Side-chain swaps in a nanobody designed against a Photorhabdus penicillin-binding protein

The target was a penicillin-binding protein from Photorhabdus, possibly a single domain of it: MPPLRVTFIPYNSLEDVDDVINNYINENPDVWDEPENNFGIITIIYNGDLTEHELENEVEGILEASVVVEPI

The starting binder was a nanobody, numbered here sequentially and not by an antibody scheme: QVQLVESGGGLVQAGGTLKLSCAASGSISSILLMAWYRQAPGKQRELVASIFSDGGAGYADSVKGRFTISKDNAENTLYLRMNSLKPEDTAVYYCKAYLRRGRRAPQYWGQGTQVTVSS

A model of the two together, with the target as the first chain:
Amino acid sequence: MPPLRVTFIPYNSLEDVDDVINNYINENPDVWDEPENNFGIITIIYNGDLTEHELENEVEGILEASVVVEPI
Amino acid sequence: QVQLVESGGGLVQAGGTLKLSCAASGSISSILLMAWYRQAPGKQRELVASIFSDGGAGYADSVKGRFTISKDNAENTLYLRMNSLKPEDTAVYYCKAYLRRGRRAPQYWGQGTQVTVSS
């Protein structure tokens, strides 16, 4: 399966989401790359077997943020 | 649906100033975050600056202190004021918006505007 990019956009600029993200990806470290945080925009590469839609459903709601899932 | 139109690019000498504009139209009330990206020839597109709807702004290290992102809510326009321009700032600059649709963030790009900084 080609990799997918997951982008989280927190609902406000003061949201500290790093611990939630790191805890989540460490539950499945074989399929997630290291997250990148650029001024509140958080991007993580997914290398597993879920489809775009399935991954959207899995990651939505893990933190106070809107999510984009897209192929690379 | 959101449309983004950049303007204000051009040719400027090193040390100069430019102000880029990005006019947003359409379903803009749900914009969560707007940003400027740039892409130099042969390089990947990189995030330059971002601003949340609450006003929180961030900058890439390479532009901190020289660039200022701002928005005019009455005109629905995003700005990038670029001071002390360097040849390495030469790139196509793109405006981007992320909207909030429930827990999704649909994204929209502008067409880009060329900035060329001569030595």

All structures and binding outcomes described here were computed predictions, and none was measured in an experiment.

The first step was Gln107Asn, in the binder's CDR3, and modeling suggested a large loss of affinity. Gln107 had formed a hydrogen bond with target Glu70, whereas the variant could not be placed on the target with confidence. Asparagine keeps the amide but is one methylene shorter, so it may have lacked the necessary reach. The starting design remained the template, the best design so far and the basis for the next swap.

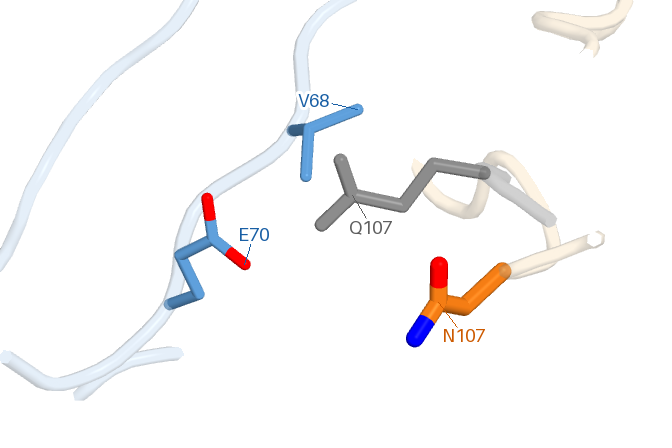
Gln107Asn near target Val68 and Glu70, with the old side chain in gray, the new one in orange and target residues in blue. Each close-up shows one of several predicted models, with close polar atoms joined by dashes; the discussion ignores those that don't recur across predictions.

Once Ser50Gly and Gly58Ser were both in CDR2, predicted affinity was far lower, and the pair was discarded. Ser50 had only grazed target Phe39 and Ile41, and Gly58 had grazed Phe39. Such faint contacts did not explain the loss, and the variant had no reliable bound structure. A change in backbone flexibility was possible, but neither swap could be singled out.

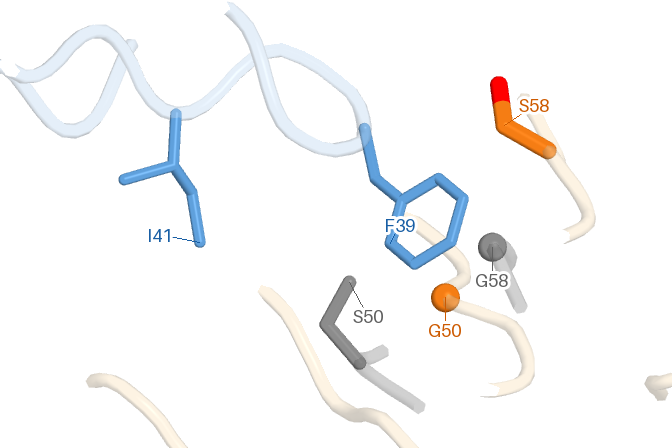
Ser50Gly and Gly58Ser beside target Phe39 and Ile41.

The CDR1 swap Leu32Phe was predicted to underperform the template. Leu32 had rested against target Ile9, Pro10 and Tyr11, a largely nonpolar patch where a strand runs into a loop. No dependable binding mode emerged with phenylalanine. Since both side chains are hydrophobic, the likelier difficulty was the size and flat shape of the ring.

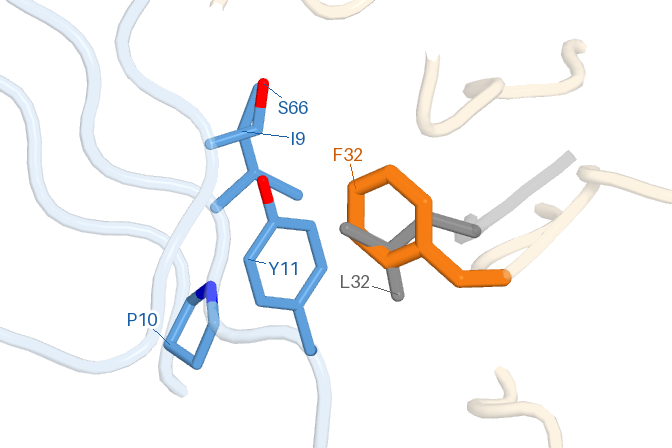
Leu32Phe with target Ile9, Pro10, Tyr11 and Ser66.

With Ala105Gly included in CDR3, the binder was expected to bind more weakly than the template. Ala105 had lain against target Ser66 while its backbone hydrogen-bonded to that of target Val67, as neighboring strands do. The variant's placement was uncertain. Glycine can make the same backbone bond, but losing the methyl group probably cost some packing and loosened the segment.

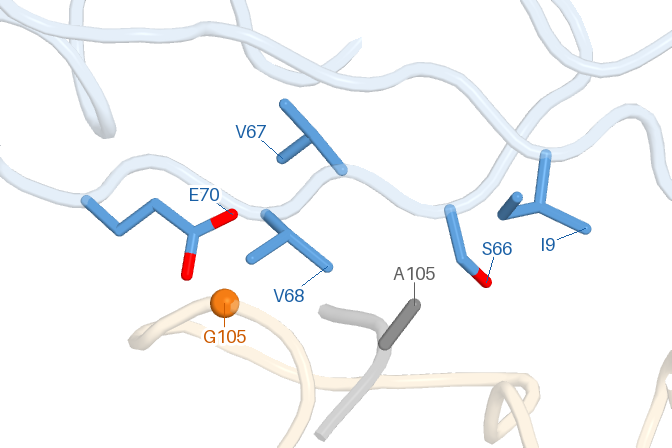
Ala105Gly, laid onto the template's pose, with target Ile9, Ser66, Val67, Val68 and Glu70.

With Ala105Asp at the same position, the modeled binder held the target less avidly than the template did. No trustworthy pose showed what became of the contacts with target Ser66 and Val67. Aspartate may have been too large or too polar for a site so close to the target strand. Together, the two swaps suggested a preference for a small nonpolar side chain, and alanine stayed.

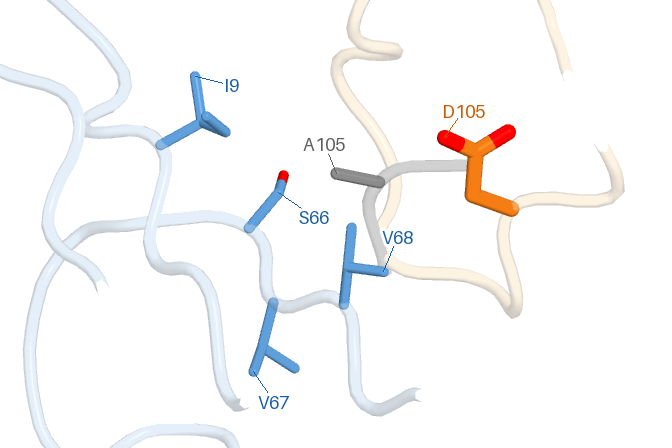
Ala105Asp, laid onto the template's pose, with target Ile9, Ser66, Val67 and Val68.

Introducing Leu32Arg into CDR1 sharply lowered predicted affinity. Leucine's packing against target Ile9, Pro10 and Tyr11 gave way to a complex that could not be confidently modeled. Arginine is longer and charged, and burying its guanidinium group against this patch would presumably have cost hydration with little in return.

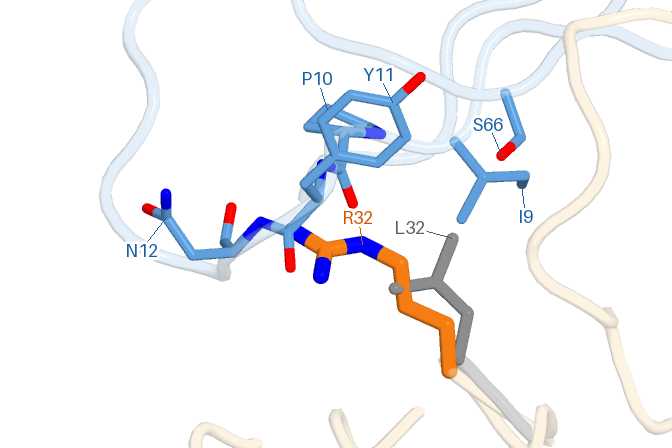
Leu32Arg, laid onto the template's pose, with target Ile9, Pro10, Tyr11, Asn12 and Ser66.

Modeling suggested that, upon the CDR2 swap Tyr59Leu, the binder gained affinity. Tyrosine had made only glancing contact with target Phe39, and leucine did the same, so the contacts did not account for the gain. An indirect effect on the shape of the neighboring binder surface was one possibility. The Leu59 variant became the template.

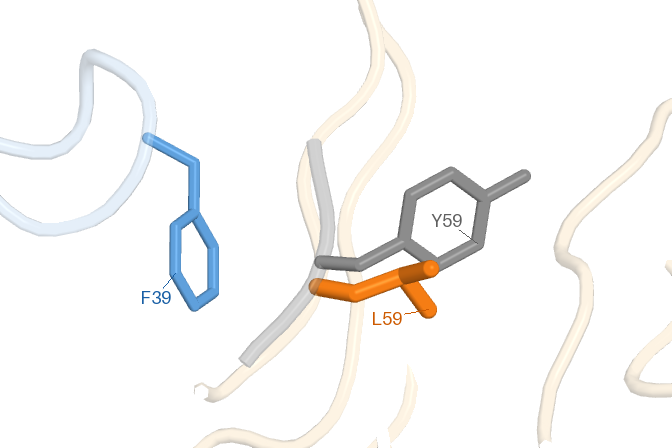
Tyr59Leu beside target Phe39.

Once Leu33Gly was in CDR1 of this new template, computed affinity was far lower. Leu33 had packed against Ile9 and Ile41, both on target strands, and without it no convincing complex was found. Removing the side chain probably left a gap over the two isoleucines, and it may also have made the loop more mobile.

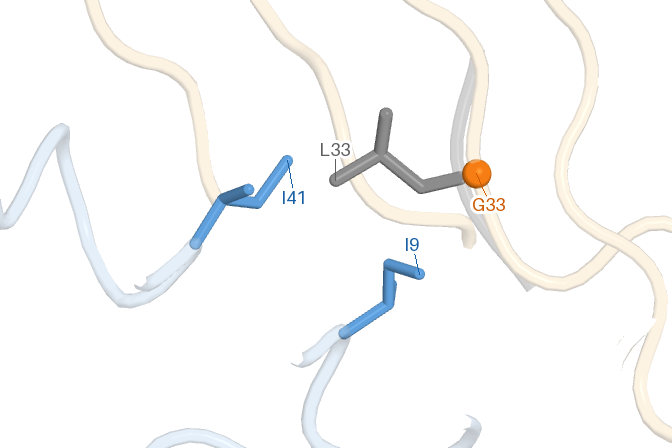
Leu33Gly with target Ile9 and Ile41.

The CDR3 swap Arg100Pro left the binder far behind the template in predicted binding. Arg100 had leaned on target Tyr11, while the proline variant had no well-defined position on the target. Proline has no long side chain to lay along an aromatic ring, and it also restricts the backbone. Either property could have contributed.

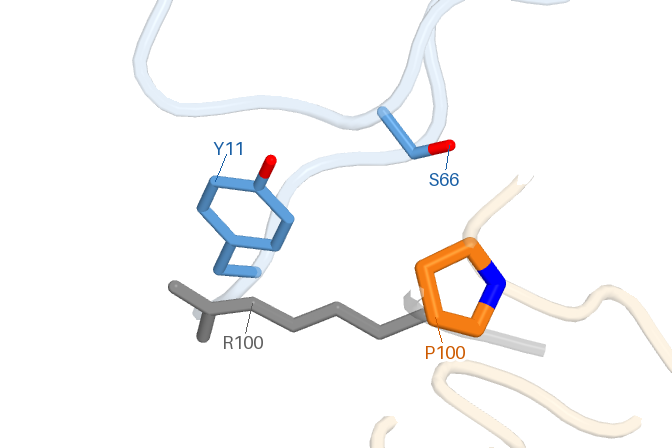
Arg100Pro near target Tyr11 and Ser66.

With Asp54Leu included in CDR2, the binder was expected to fall well short of the template. Asp54 had sat against target Ser13 and hydrogen-bonded to both its side chain and its backbone. The variant yielded no reliable pose. Leucine is branched much like aspartate, but its side chain cannot form hydrogen bonds, so a polar anchor on this target loop was probably lost.

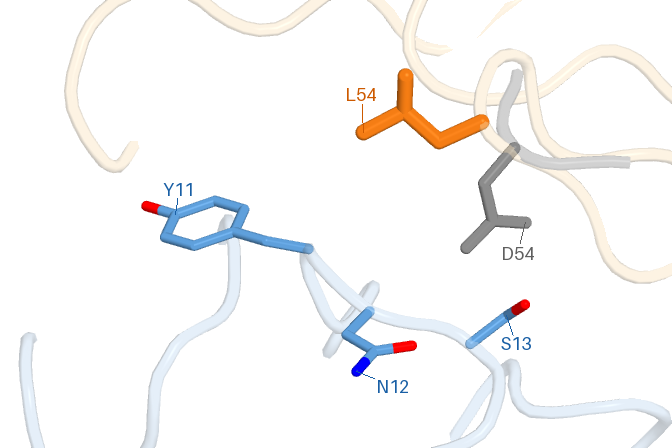
Asp54Leu with target Tyr11, Asn12 and Ser13.

With Gly58Met, also in CDR2, the binder was predicted to bind much less avidly. Gly58 had only brushed target Phe39, and the variant could not be positioned with any certainty. There may have been no room for a side chain here, or the backbone may have needed glycine's freedom. Both readings also fitted the earlier pair that contained Gly58Ser.

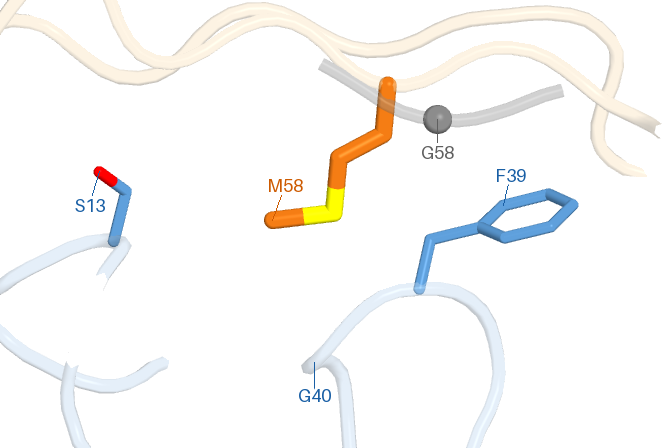
Gly58Met with target Ser13, Phe39 and Gly40.

Introducing Gly56Ser into the same loop greatly lowered modeled affinity. Binder Gly56 had made marginal contact with target Ser13, too little to explain the result, and no credible pose was obtained with serine. Glycines in turns often adopt backbone angles that disfavor other residues, so the swap may have distorted the turn presenting binder Asp54.

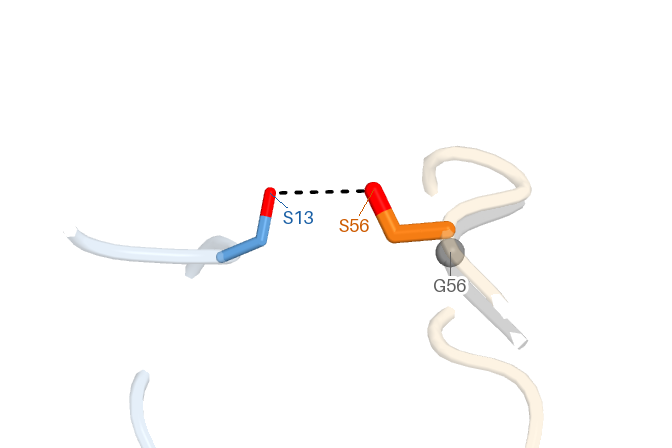
Gly56Ser beside target Ser13.

Modeling suggested that, upon Leu32Trp in CDR1, the binder lost much of its affinity. In this template Leu32 had packed against target Ile9 and Tyr11, whereas the tryptophan variant had no dependable placement. Phenylalanine, arginine and tryptophan are all larger than leucine and all fared worse, which pointed to limited space at this site.

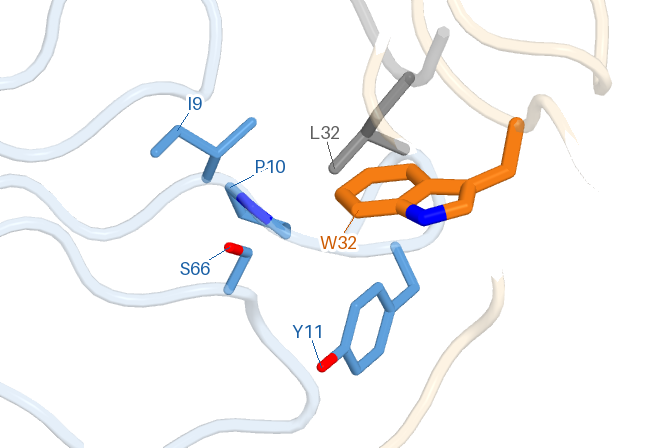
Leu32Trp with target Ile9, Pro10, Tyr11 and Ser66.

Once Leu33Ile in CDR1 and Asp54Asn in CDR2 were in the sequence together, predicted affinity was far lower. Leu33 had covered target Ile9 and Ile41, and Asp54 had hydrogen-bonded to target Ser13, but the variant's contacts could not be assigned. Both swaps were conservative, one moving a branch point and the other replacing a carboxylate with an amide. Shape, charge or both may have mattered, since the step did not separate them.

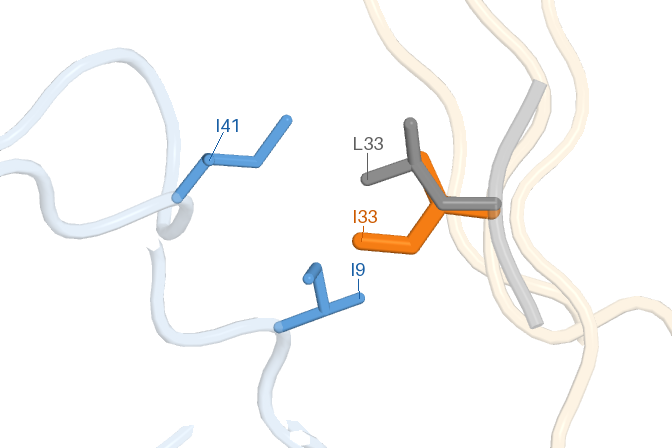
Leu33Ile with target Ile9 and Ile41.

Gln107Asn was then tried on the Leu59 template and was predicted to underperform it. Gln107 had touched target Val68 and hydrogen-bonded to Glu70, while Asn107 kept no consistent contact, in keeping with its shorter reach. Elsewhere, binder Tyr98 gained packing with target Ile41, Arg100 a backbone hydrogen bond to target Tyr11, and Arg104 a salt bridge with target Glu52. These gains apparently did not compensate, as binder Asp54, Arg103 and Ala105 also lost their packing against target Ser13, Glu60 and Ser66, respectively.

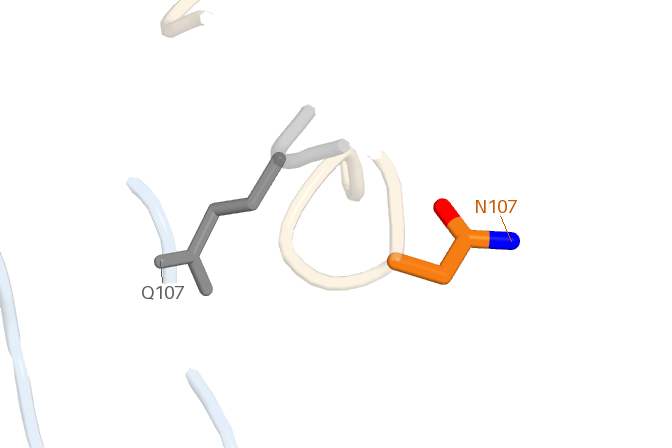
Gln107Asn, with the old binder laid onto the new pose and no target residue close enough to be drawn.

With Arg100Glu included in CDR3, the binder was expected to bind more weakly than the template. Arginine's packing against target Tyr11 disappeared, and glutamate merely skimmed target Ser66. Binder Arg103 gained a salt bridge with target Glu60, which was evidently not enough. The shorter side chain probably covered the tyrosine poorly, and its negative charge may have been ill suited to this acidic target.

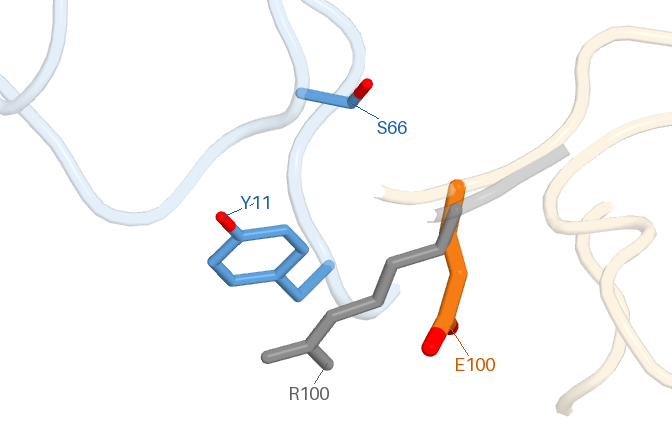
Arg100Glu near target Tyr11 and Ser66.

With Arg103Asn in CDR3, the modeled binder held the target more avidly. Arg103 had lain against target Glu60 and Gly61, with a backbone-to-backbone hydrogen bond to target Val67. Asparagine kept that bond and traded the packing for a hydrogen bond to target Tyr11. In addition, binder Tyr98 gained packing with target Ile41, and binder Gly102 a backbone hydrogen bond to target Ser66. Arginine had formed no salt bridge here in the template, so a compact amide with a polar partner may have used the site better. This variant became the template.

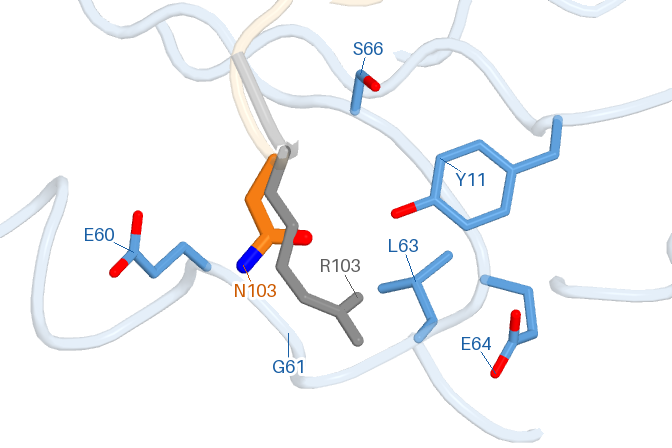
Arg103Asn with target Tyr11, Glu60, Gly61, Leu63, Glu64 and Ser66.

Introducing Arg100Lys and Pro106Ala together into CDR3 raised predicted affinity, and both were kept. Lysine rested on target Tyr11 as arginine had, preserving the long, positively charged side chain that proline and glutamate lacked. Neither proline nor alanine at position 106 made lasting contact with the target. Binder Arg104 regained a hydrogen bond to target Asn57 and a backbone hydrogen bond to target Ser66, while the Tyr98 and Gly102 contacts gained in the preceding step were lost. The loop may have settled differently, but neither swap could be credited alone.

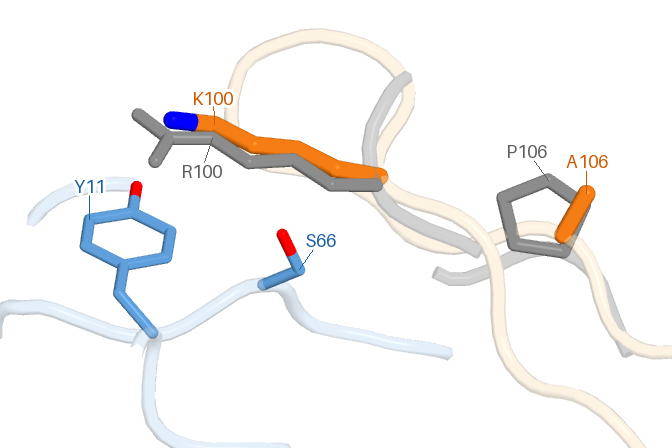
Arg100Lys and Pro106Ala with target Tyr11 and Ser66.

The best design overall carried Tyr59Leu, Arg100Lys, Arg103Asn and Pro106Ala. It was predicted to bind far better than the starting nanobody, although its interface was modeled with only moderate confidence.

Its sequence was: QVQLVESGGGLVQAGGTLKLSCAASGSISSILLMAWYRQAPGKQRELVASIFSDGGAGLADSVKGRFTISKDNAENTLYLRMNSLKPEDTAVYYCKAYLKRGNRAAQYWGQGTQVTVSS

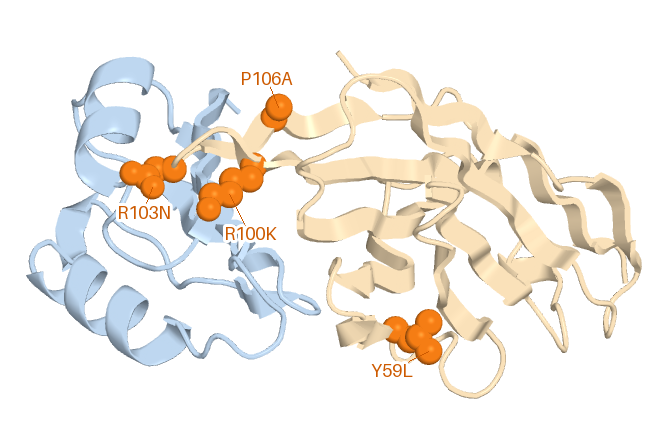
The whole final complex, with the target in pale blue, the binder in pale orange and the side chains that differ from the start as orange spheres.

Taken together, the predictions favored a binder that covered the target's nonpolar surface with closely fitting side chains. Leucine was preferred at binder position 32, against target Ile9 and Tyr11, and at position 33, against target Ile9 and Ile41. In CDR2, the favored residues were Asp54, which hydrogen-bonded to target Ser13, glycine at positions 56 and 58, and, for unclear reasons, Leu59. Binder Leu47, Phe52 and Tyr98 supplied further packing around target Phe39, Pro10 and Ile9, respectively, but were never varied.

In CDR3, the predictions favored backbone pairing with target Val67 through positions 103 and 105, with a short amide at the former to bond with target Tyr11 and alanine at the latter. They also favored a long, positively charged side chain at position 100 and a glutamine at 107 able to reach target Glu70. Binder Arg104, also never varied, formed salt bridges with target Glu56 and Glu60. The changes they disfavored were added bulk or charge at 32, loss of the side chain at 33, a nonpolar residue at 54, replacement of the glycines at 56 and 58, proline or an acid at 100, glycine or an acid at 105, and a shortened amide at 107.